The target is odorant-binding protein 28 from the midge Propsilocerus akamusi. Its binding site is a largely hydrophobic pocket formed by helices and the C-terminal tail, with acidic patches at the edges.

Target sequence: MLNNFVILLCIFGSTLAGPPPPECMEGTKTAKKFADCCKFPEVIDSGIFEKCEKDFPKPPMTGLPKGCCMSECVLNTTGILVNKVFDKAAAEKVLTTKLTTDAEKKIMKDALEYCVKESANMKKDFDDMAKGVAPGEVACNMISGFMIGCVHGQIYKNCPADKYSKDVADCVTIKSYVDKCGFLQP

The binder started as a 67-residue minibinder with two helices: EEADEVFDRILEELRRLLKELPDRSQLTSNPDERKKPRRRYRILMFMLFAIIYIYSNFPDFFAEEPQ

Co-folded model of the target and the binder:
């Protein structure tokens, strides 16, 4: 009895904390614009997305599962994901192939090193969240969705000054928000 | 058109999930459990960026009505 009660209290600990601060919630409305603010070169061929869309299984899918499954297909197709394992060296090779400057390559390599480290810190969370997949839904590799988002978030955060739209007010606002809310940092 | 509407609905759902995240950092002495709400918040925000990136490269992927 007491041991089960203690276990239940630990589980409830993760479900009882309050929401994030209000100013950090506005990022969901402006996050769409954040990607548009950084004109970093395209590193994944558009044909890969077309191939993945054609090969994509068509079960009912919404939100995060749909994004994760597309991310998994993209990383598999590029050779970055091998047997469900993210290969950092393959990612560096593939994702720097189209970059023409050392500064851009360094930004990508630093993003990959950071995001691989962060994914290791989050492995238990990925495993726990994967257990919540409803019957009949496709269980896709959560690390693939995380890595796509983390790497591109880092690129946008560290966007080269000549690629960032400093003259657009929304771009100034969203960059300040991302820095203040710290979700792209430990 | 229709892809944009689906994408915006996904963003609204993610915003709701972010508001529902617990802030339990003060309720336990276990360091991992204290950091879990922030870690989960960061995971959801990274998943949002993945969806934004896919939408930017292939917006029709989010259309609900196949041809």
């Amino acid at each position: 009895m007491l041991n089960n009660f203690v276990i239940l209290l630990c589980i409830f600990g993760s479900t009882l904390a309050g929401p994030p601060p209000p100013e950090c919630m506005e990022g969901t409305k402006t996050a769409k614009k954040f990607a548009d603010c950084c004109k970093f070169p395209e590193v994944i061929d558009s044909g890969i997305f077309e191939k993945c869309e054609k090969d994509f299984p068509k079960p009912p899918m919404t939100g995060l599962p749909k994004g994760c499954c597309m991310s998994e297909c993209v990383l598999n197709t590029t050779g970055i994901l091998v047997n469900k394992v993210f290969d950092k060296a393959a990612a560096e090779k593939v994702l720097t192939t189209k970059l023409t400057t050392d500064a851009e390559k360094k930004i990508m390599k630093d993003a990959l090193e950071y995001c691989v480290k962060e994914s290791a810190n989050m492995k238990k969370d990925f495993d726990d969240m994967a257990k919540g997949v409803a019957p009949g839904e496709v269980a896709c590799n959560m690390i693939s969705g995380f890595m796509i988002g983390c790497v591109h978030g880092q690129i946008y955060k560290n966007c080269p000054a000549d690629k960032y739209s400093k003259d657009v007010a929304d771009c100034v606002t969203i960059k300040s928000y991302v820095d203040k809310c710290g979700f792209l940092q430990p | 058109e229709e892809a944009d509407e689906v994408f915006d609905r996904i963003l609204e759902e993610l915003r709701r999930l972010l508001k529902e995240l617990p802030d339990r950092s003060q309720l336990t002495s276990n360091p991992d459990e204290r950091k879990k709400p922030r870690r989960r918040y960061r995971i959801l925000m990274f998943m949002l960026f993945a969806i934004i990136y896919i939408y930017s490269n292939f917006p029709d992927f989010f259309a609900e009505e196949p041809q």

All structures and binding outcomes here came from computational prediction, and none was measured. Each mutant was made from the best design so far, the incumbent, and replaced it only if favored.

## Mutant 1

M45G + F46H + M47R, in the binder's second helix, sharply decreased predicted affinity. The original side chains lay against hydrophobic target residues, including Leu64, Phe146 and Phe183. The mutant could not be placed reliably, plausibly because it brought polarity and charge into a greasy pocket while glycine loosened the helix.

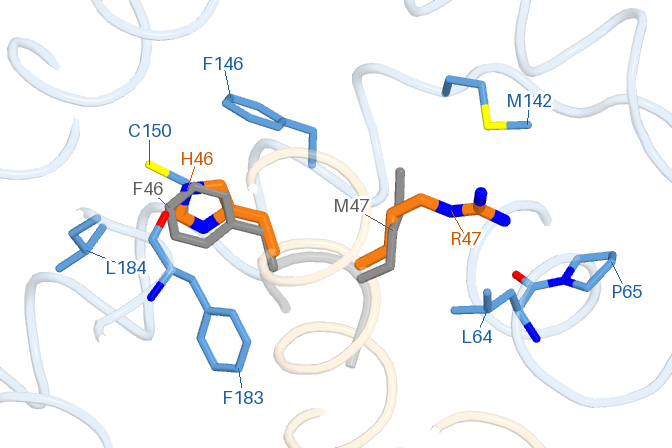
F46H + M47R near target Leu64, Phe146 and Phe183, with old side chains gray, new ones orange and target residues blue. Only one of the repeated predictions is pictured each time, with dashes for its possible hydrogen bonds; the discussion ignores those that don't recur across predictions.

## Mutant 2

F49I + I54P was predicted to weaken binding. Binder Phe49 had reached target Phe34, Gly149, Gly153 and the tail, whereas isoleucine touched only Gly149. Proline, which tends to disrupt helices, traded target Gly67 and Met70 for the target's Phe49, and the binder shifted.

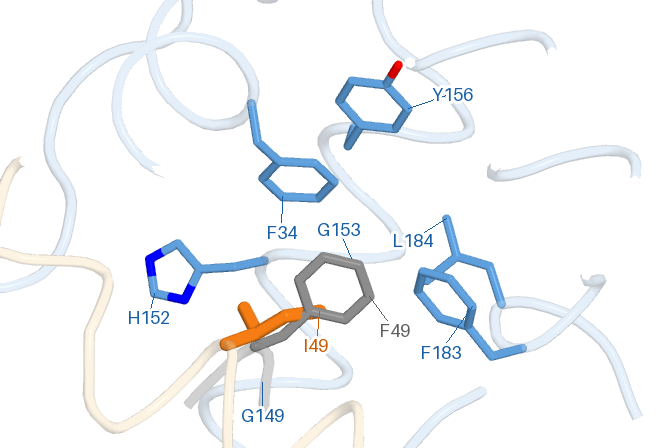
F49I near target Phe34, Gly149 and Phe183.

## Mutant 3

The calculation disfavored L18V + A50L, one mutation in each helix. Valine gained target Met25 and leucine added target Gly67, but the binder moved, and its Arg38 and Arg42 lost hydrogen bonds to the target's tail. Branched leucine may have fitted awkwardly where alanine had sat.

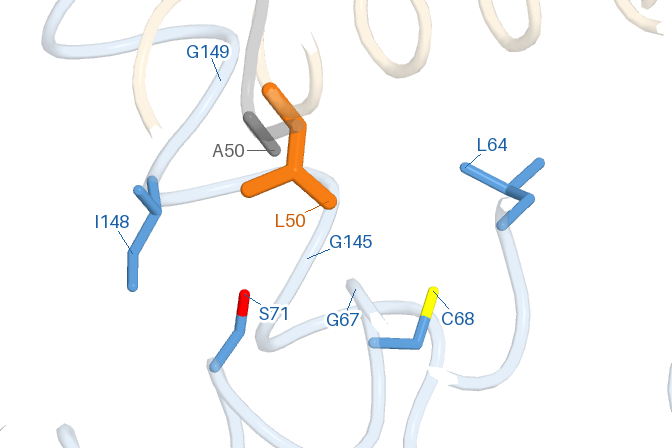
A50L near target Gly67, Gly145 and Ile148.

## Mutant 4

E33T + R38H + Y55Q lowered predicted affinity. Binder Arg38 had hydrogen-bonded to the backbone of the target's tail, and binder Tyr55 had rested on target Lys32. Neither shorter replacement held a contact, while position 33 stayed off the interface.

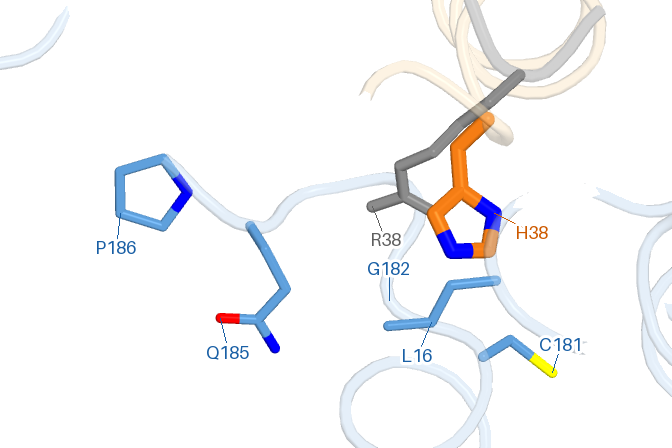
R38H near target Gly182, Gln185 and Pro186.

## Mutant 5

With I43T + L48I, predicted affinity decreased. The smaller, polar threonine kept target Phe126 and Met129 but lost Met122 and Asp125. Binder position 48 still touched target Thr28, making position 43 the likelier cause.

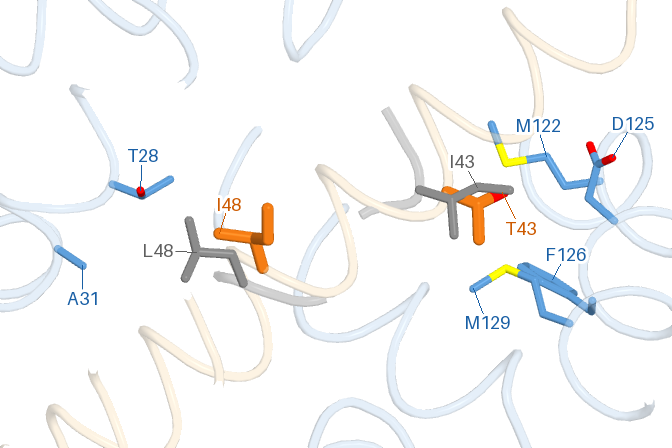
I43T + L48I near target Thr28, Met122 and Phe126.

## Mutant 6

A50E + F58K was predicted to strengthen binding and became the incumbent. Binder Glu50 retained alanine's packing and added hydrogen bonds to target Ser71 and the Cys68 backbone. In the binder's closing loop, Lys58 formed salt bridges with the target's Glu50 and Glu53, which phenylalanine had merely touched. Either polar match could have helped.

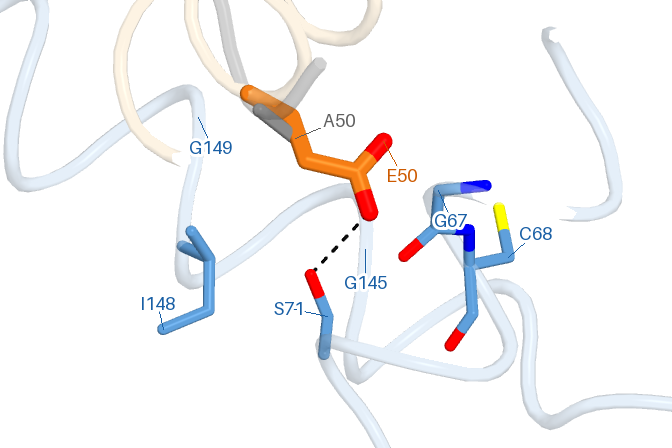
A50E near target Cys68, Ser71 and Ile148.

## Mutant 7

R40Q + I51W + F61Q was strongly disfavored by the calculation, and no dependable complex emerged. Previously, binder Arg40 had paired with target Asp125, Ile51 had touched target Leu64, and Phe61 had lain against target Phe56 and Met70. Lost charge, tryptophan's bulk or lost aromatic packing could each have contributed.

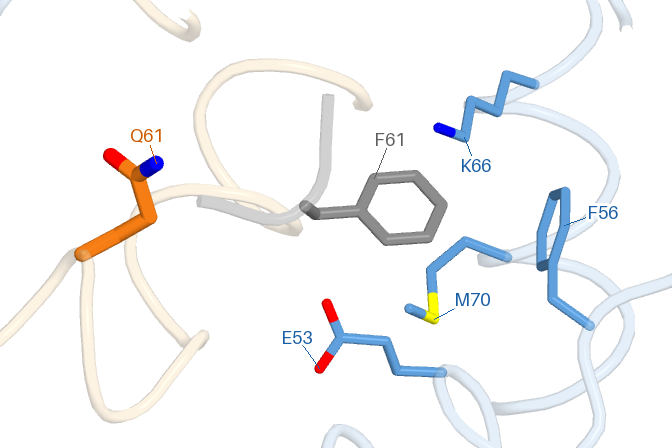
F61Q, superimposed on the earlier design's pose, near target Phe56, Lys66 and Met70.

## Mutant 8

Predicted affinity increased with L11V + P22L + E64L, and all three were carried forward. In the first helix, Leu22 found target Pro19 and Pro20, natural nonpolar partners, while Val11 gave up target Lys29 and binder Arg15 engaged target Thr28 and Lys29. The binder's Leu64 touched target Glu53 and made a backbone hydrogen bond to target Lys66, which glutamate had only grazed.

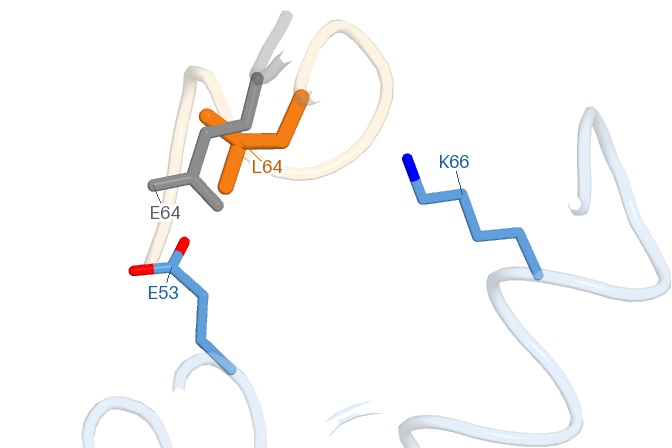
E64L near target Glu53 and Lys66.

## Mutant 9

The calculation favored F46M + M47F, making it the incumbent. Flexible Met46 preserved most of the old ring's contacts, including target Phe146 and Phe183. Binder Phe47 left target Met142 but added Pro65, Met129, Gly145 and Phe146. The swap probably filled the pocket better while keeping it hydrophobic.

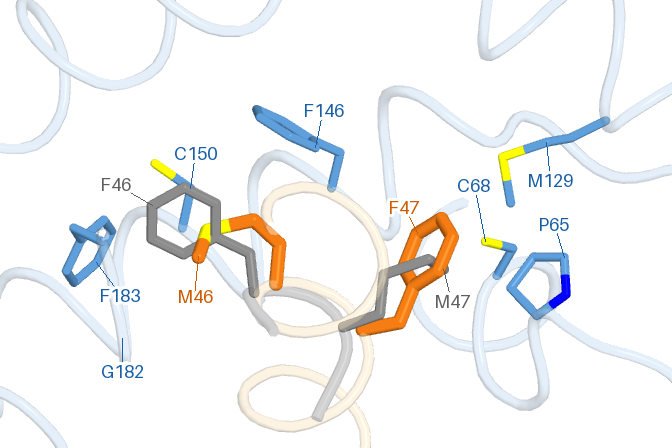
F46M + M47F near target Pro65, Met129 and Phe146.

## Mutant 10

K35D + F61I reduced predicted affinity. Binder position 35 had no lasting contact before or after. In the loop, isoleucine kept target Met70 and gained Glu53 and Lys66 but lost Phe56, and the binder repositioned. Losing that aromatic pairing may have mattered, as may the charge reversal.

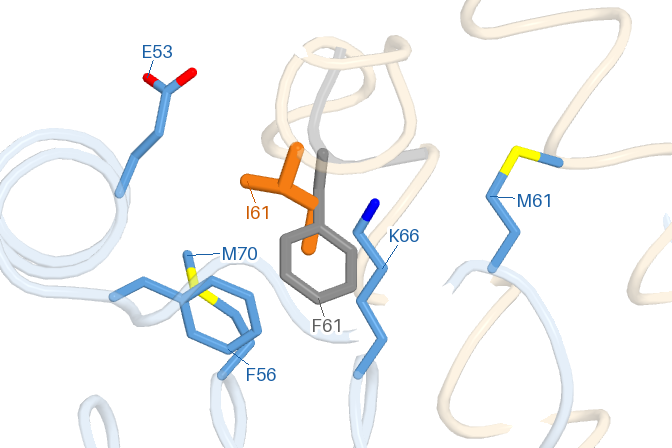
F61I near target Glu53, Phe56 and Met70.

## Mutant 11

Y41I + E50Y was predicted to weaken binding greatly, leaving no trustworthy placement. Binder Tyr41 had hydrogen-bonded to the target's Cys181 backbone, and binder Glu50 to target Cys68 and Ser71. A rigid tyrosine ring was probably too bulky for glutamate's niche, although losing Tyr41 could also have hurt.

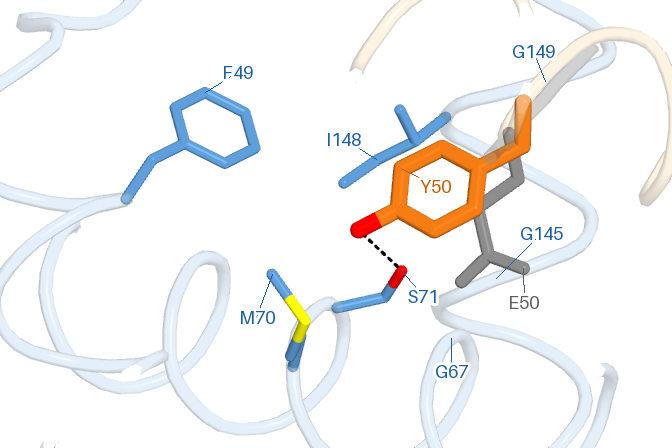
E50Y near target Gly67, Ser71 and Gly145.

## Mutant 12

M45L + N57V was disfavored by the calculation. Leucine touched target Phe183 in place of methionine's partners, Tyr177 and Gly182, while valine kept asparagine's contact with the target's Phe49. The first helix also lost contact with target Ala31. Methionine's longer reach may have suited this spot better.

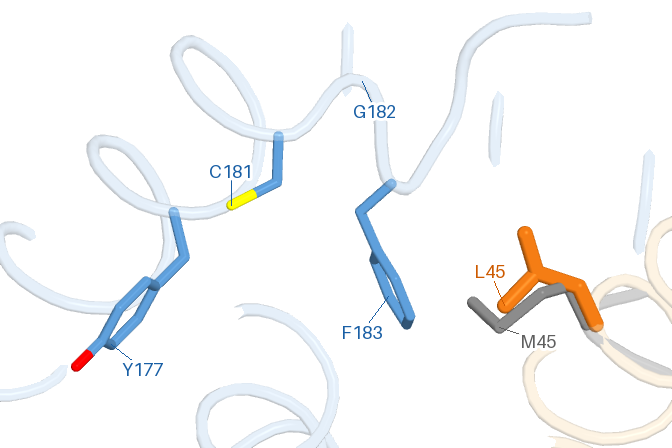
M45L near target Tyr177, Gly182 and Phe183.

## Mutant 13

Predicted affinity fell steeply with K19Q + R38N + R42F. Binder Arg42 had formed a salt bridge with target Glu118 and hydrogen bonds with Tyr114 and the tail backbone. Phenylalanine occupied the same region but could make none of those bonds. In the shifted complex, binder Asn38 left the tail for target Ala17, and Gln19 lost target Met25.

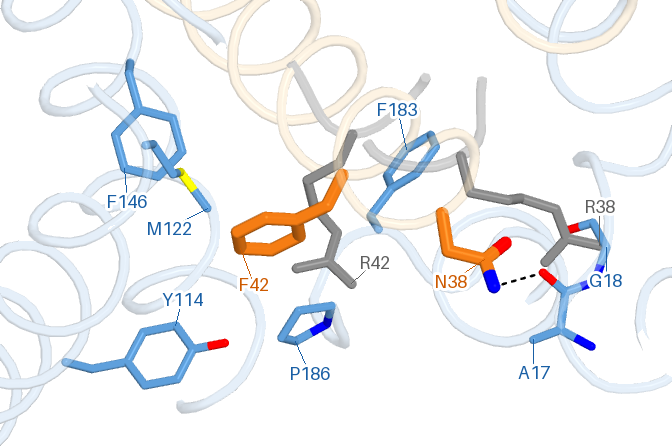
R38N + R42F near target Ala17, Tyr114 and Phe183.

## Mutant 14

D8N + L22V, both in the first helix, caused a large decrease in predicted affinity. Neutral asparagine lost the salt bridge to target Lys32, and shorter valine kept target Pro20 and Met25 but lost Cys24. Neighboring contacts also rearranged, though these modest changes do not fully explain the size of the drop.

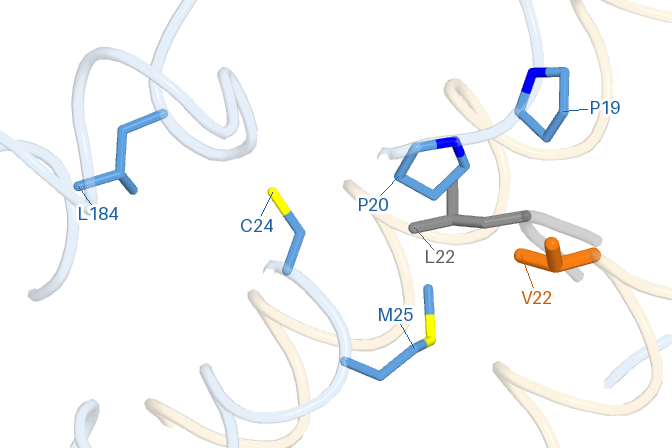
L22V near target Pro20, Cys24 and Met25.

## Mutant 15

The calculation heavily disfavored L17Q + R42F + E50K. Binder position 17 had been marginal to the interface, but Phe42 again erased arginine's polar network. Binder Lys50 still hydrogen-bonded to target Ser71 but lost the bond to the Cys68 backbone, and the binder moved. Glutamate's ability to accept hydrogen bonds may have been important there.

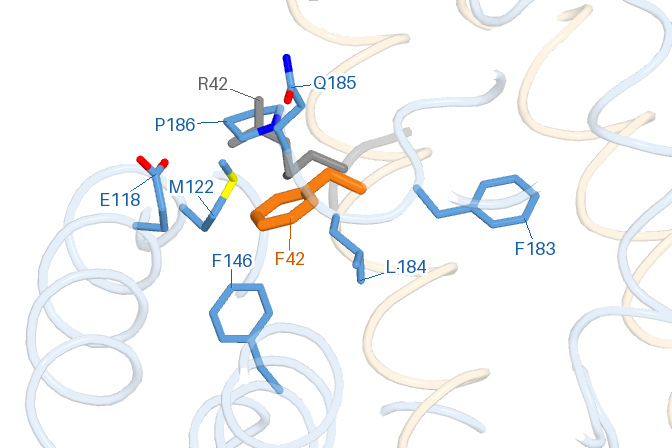
R42F near target Glu118, Met122 and Phe146.

## Mutant 16

M46I + Y53H was predicted to weaken binding substantially. Branched Ile46 lost target Phe183. The smaller His53 gained a hydrogen bond to target His152 but no longer reached the target's Phe49, and the binder shifted. The new bond apparently could not compensate for lost packing.

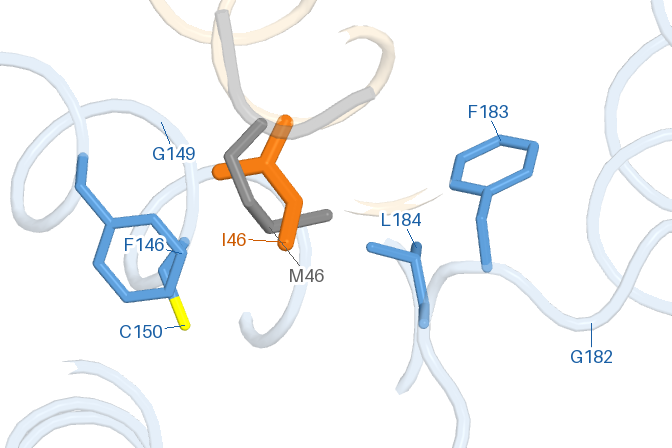
M46I near target Phe146, Cys150 and Phe183.

## The final design

Mutant 9 was the best overall, with predicted affinity far above the start. It combined L11V + P22L + F46M + M47F + A50E + F58K + E64L.

Final sequence: EEADEVFDRIVEELRRLLKELLDRSQLTSNPDERKKPRRRYRILMMFLFEIIYIYSNKPDFFALEPQ

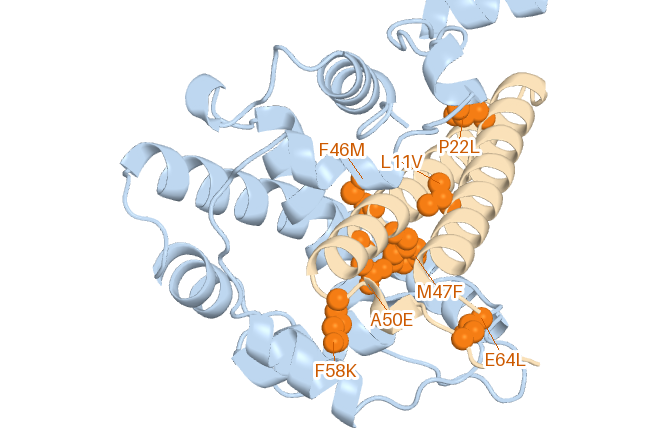
The final complex, with the target pale blue, the binder pale orange and side chains that differ from the start as orange spheres.

## What this target wants

Mutations always came in groups, so individual preferences are inferences. The predictions favored a second helix that filled the pocket with sizable hydrophobic side chains: binder Ile43, Met45, Met46, Phe47, Phe49 and Tyr53. The polar exception was position 50, where glutamate reached target Ser71 and the Cys68 backbone. Mutants with leucine, tyrosine or lysine there were disfavored.

Around this core, the predictions favored complementary charges: binder Arg42 against target Glu118, Arg40 against target Asp125, Lys58 against the target's Glu50, and Asp8 against target Lys32. Binder Arg38 and Arg42 held the target's tail by hydrogen bonds, while binder Leu22 and Phe61 covered outlying nonpolar patches.

The calculations argued against replacing those arginines, putting glycine or proline in the pocket-binding helix, introducing positive charge into its core, or exchanging its long and aromatic side chains for shorter ones.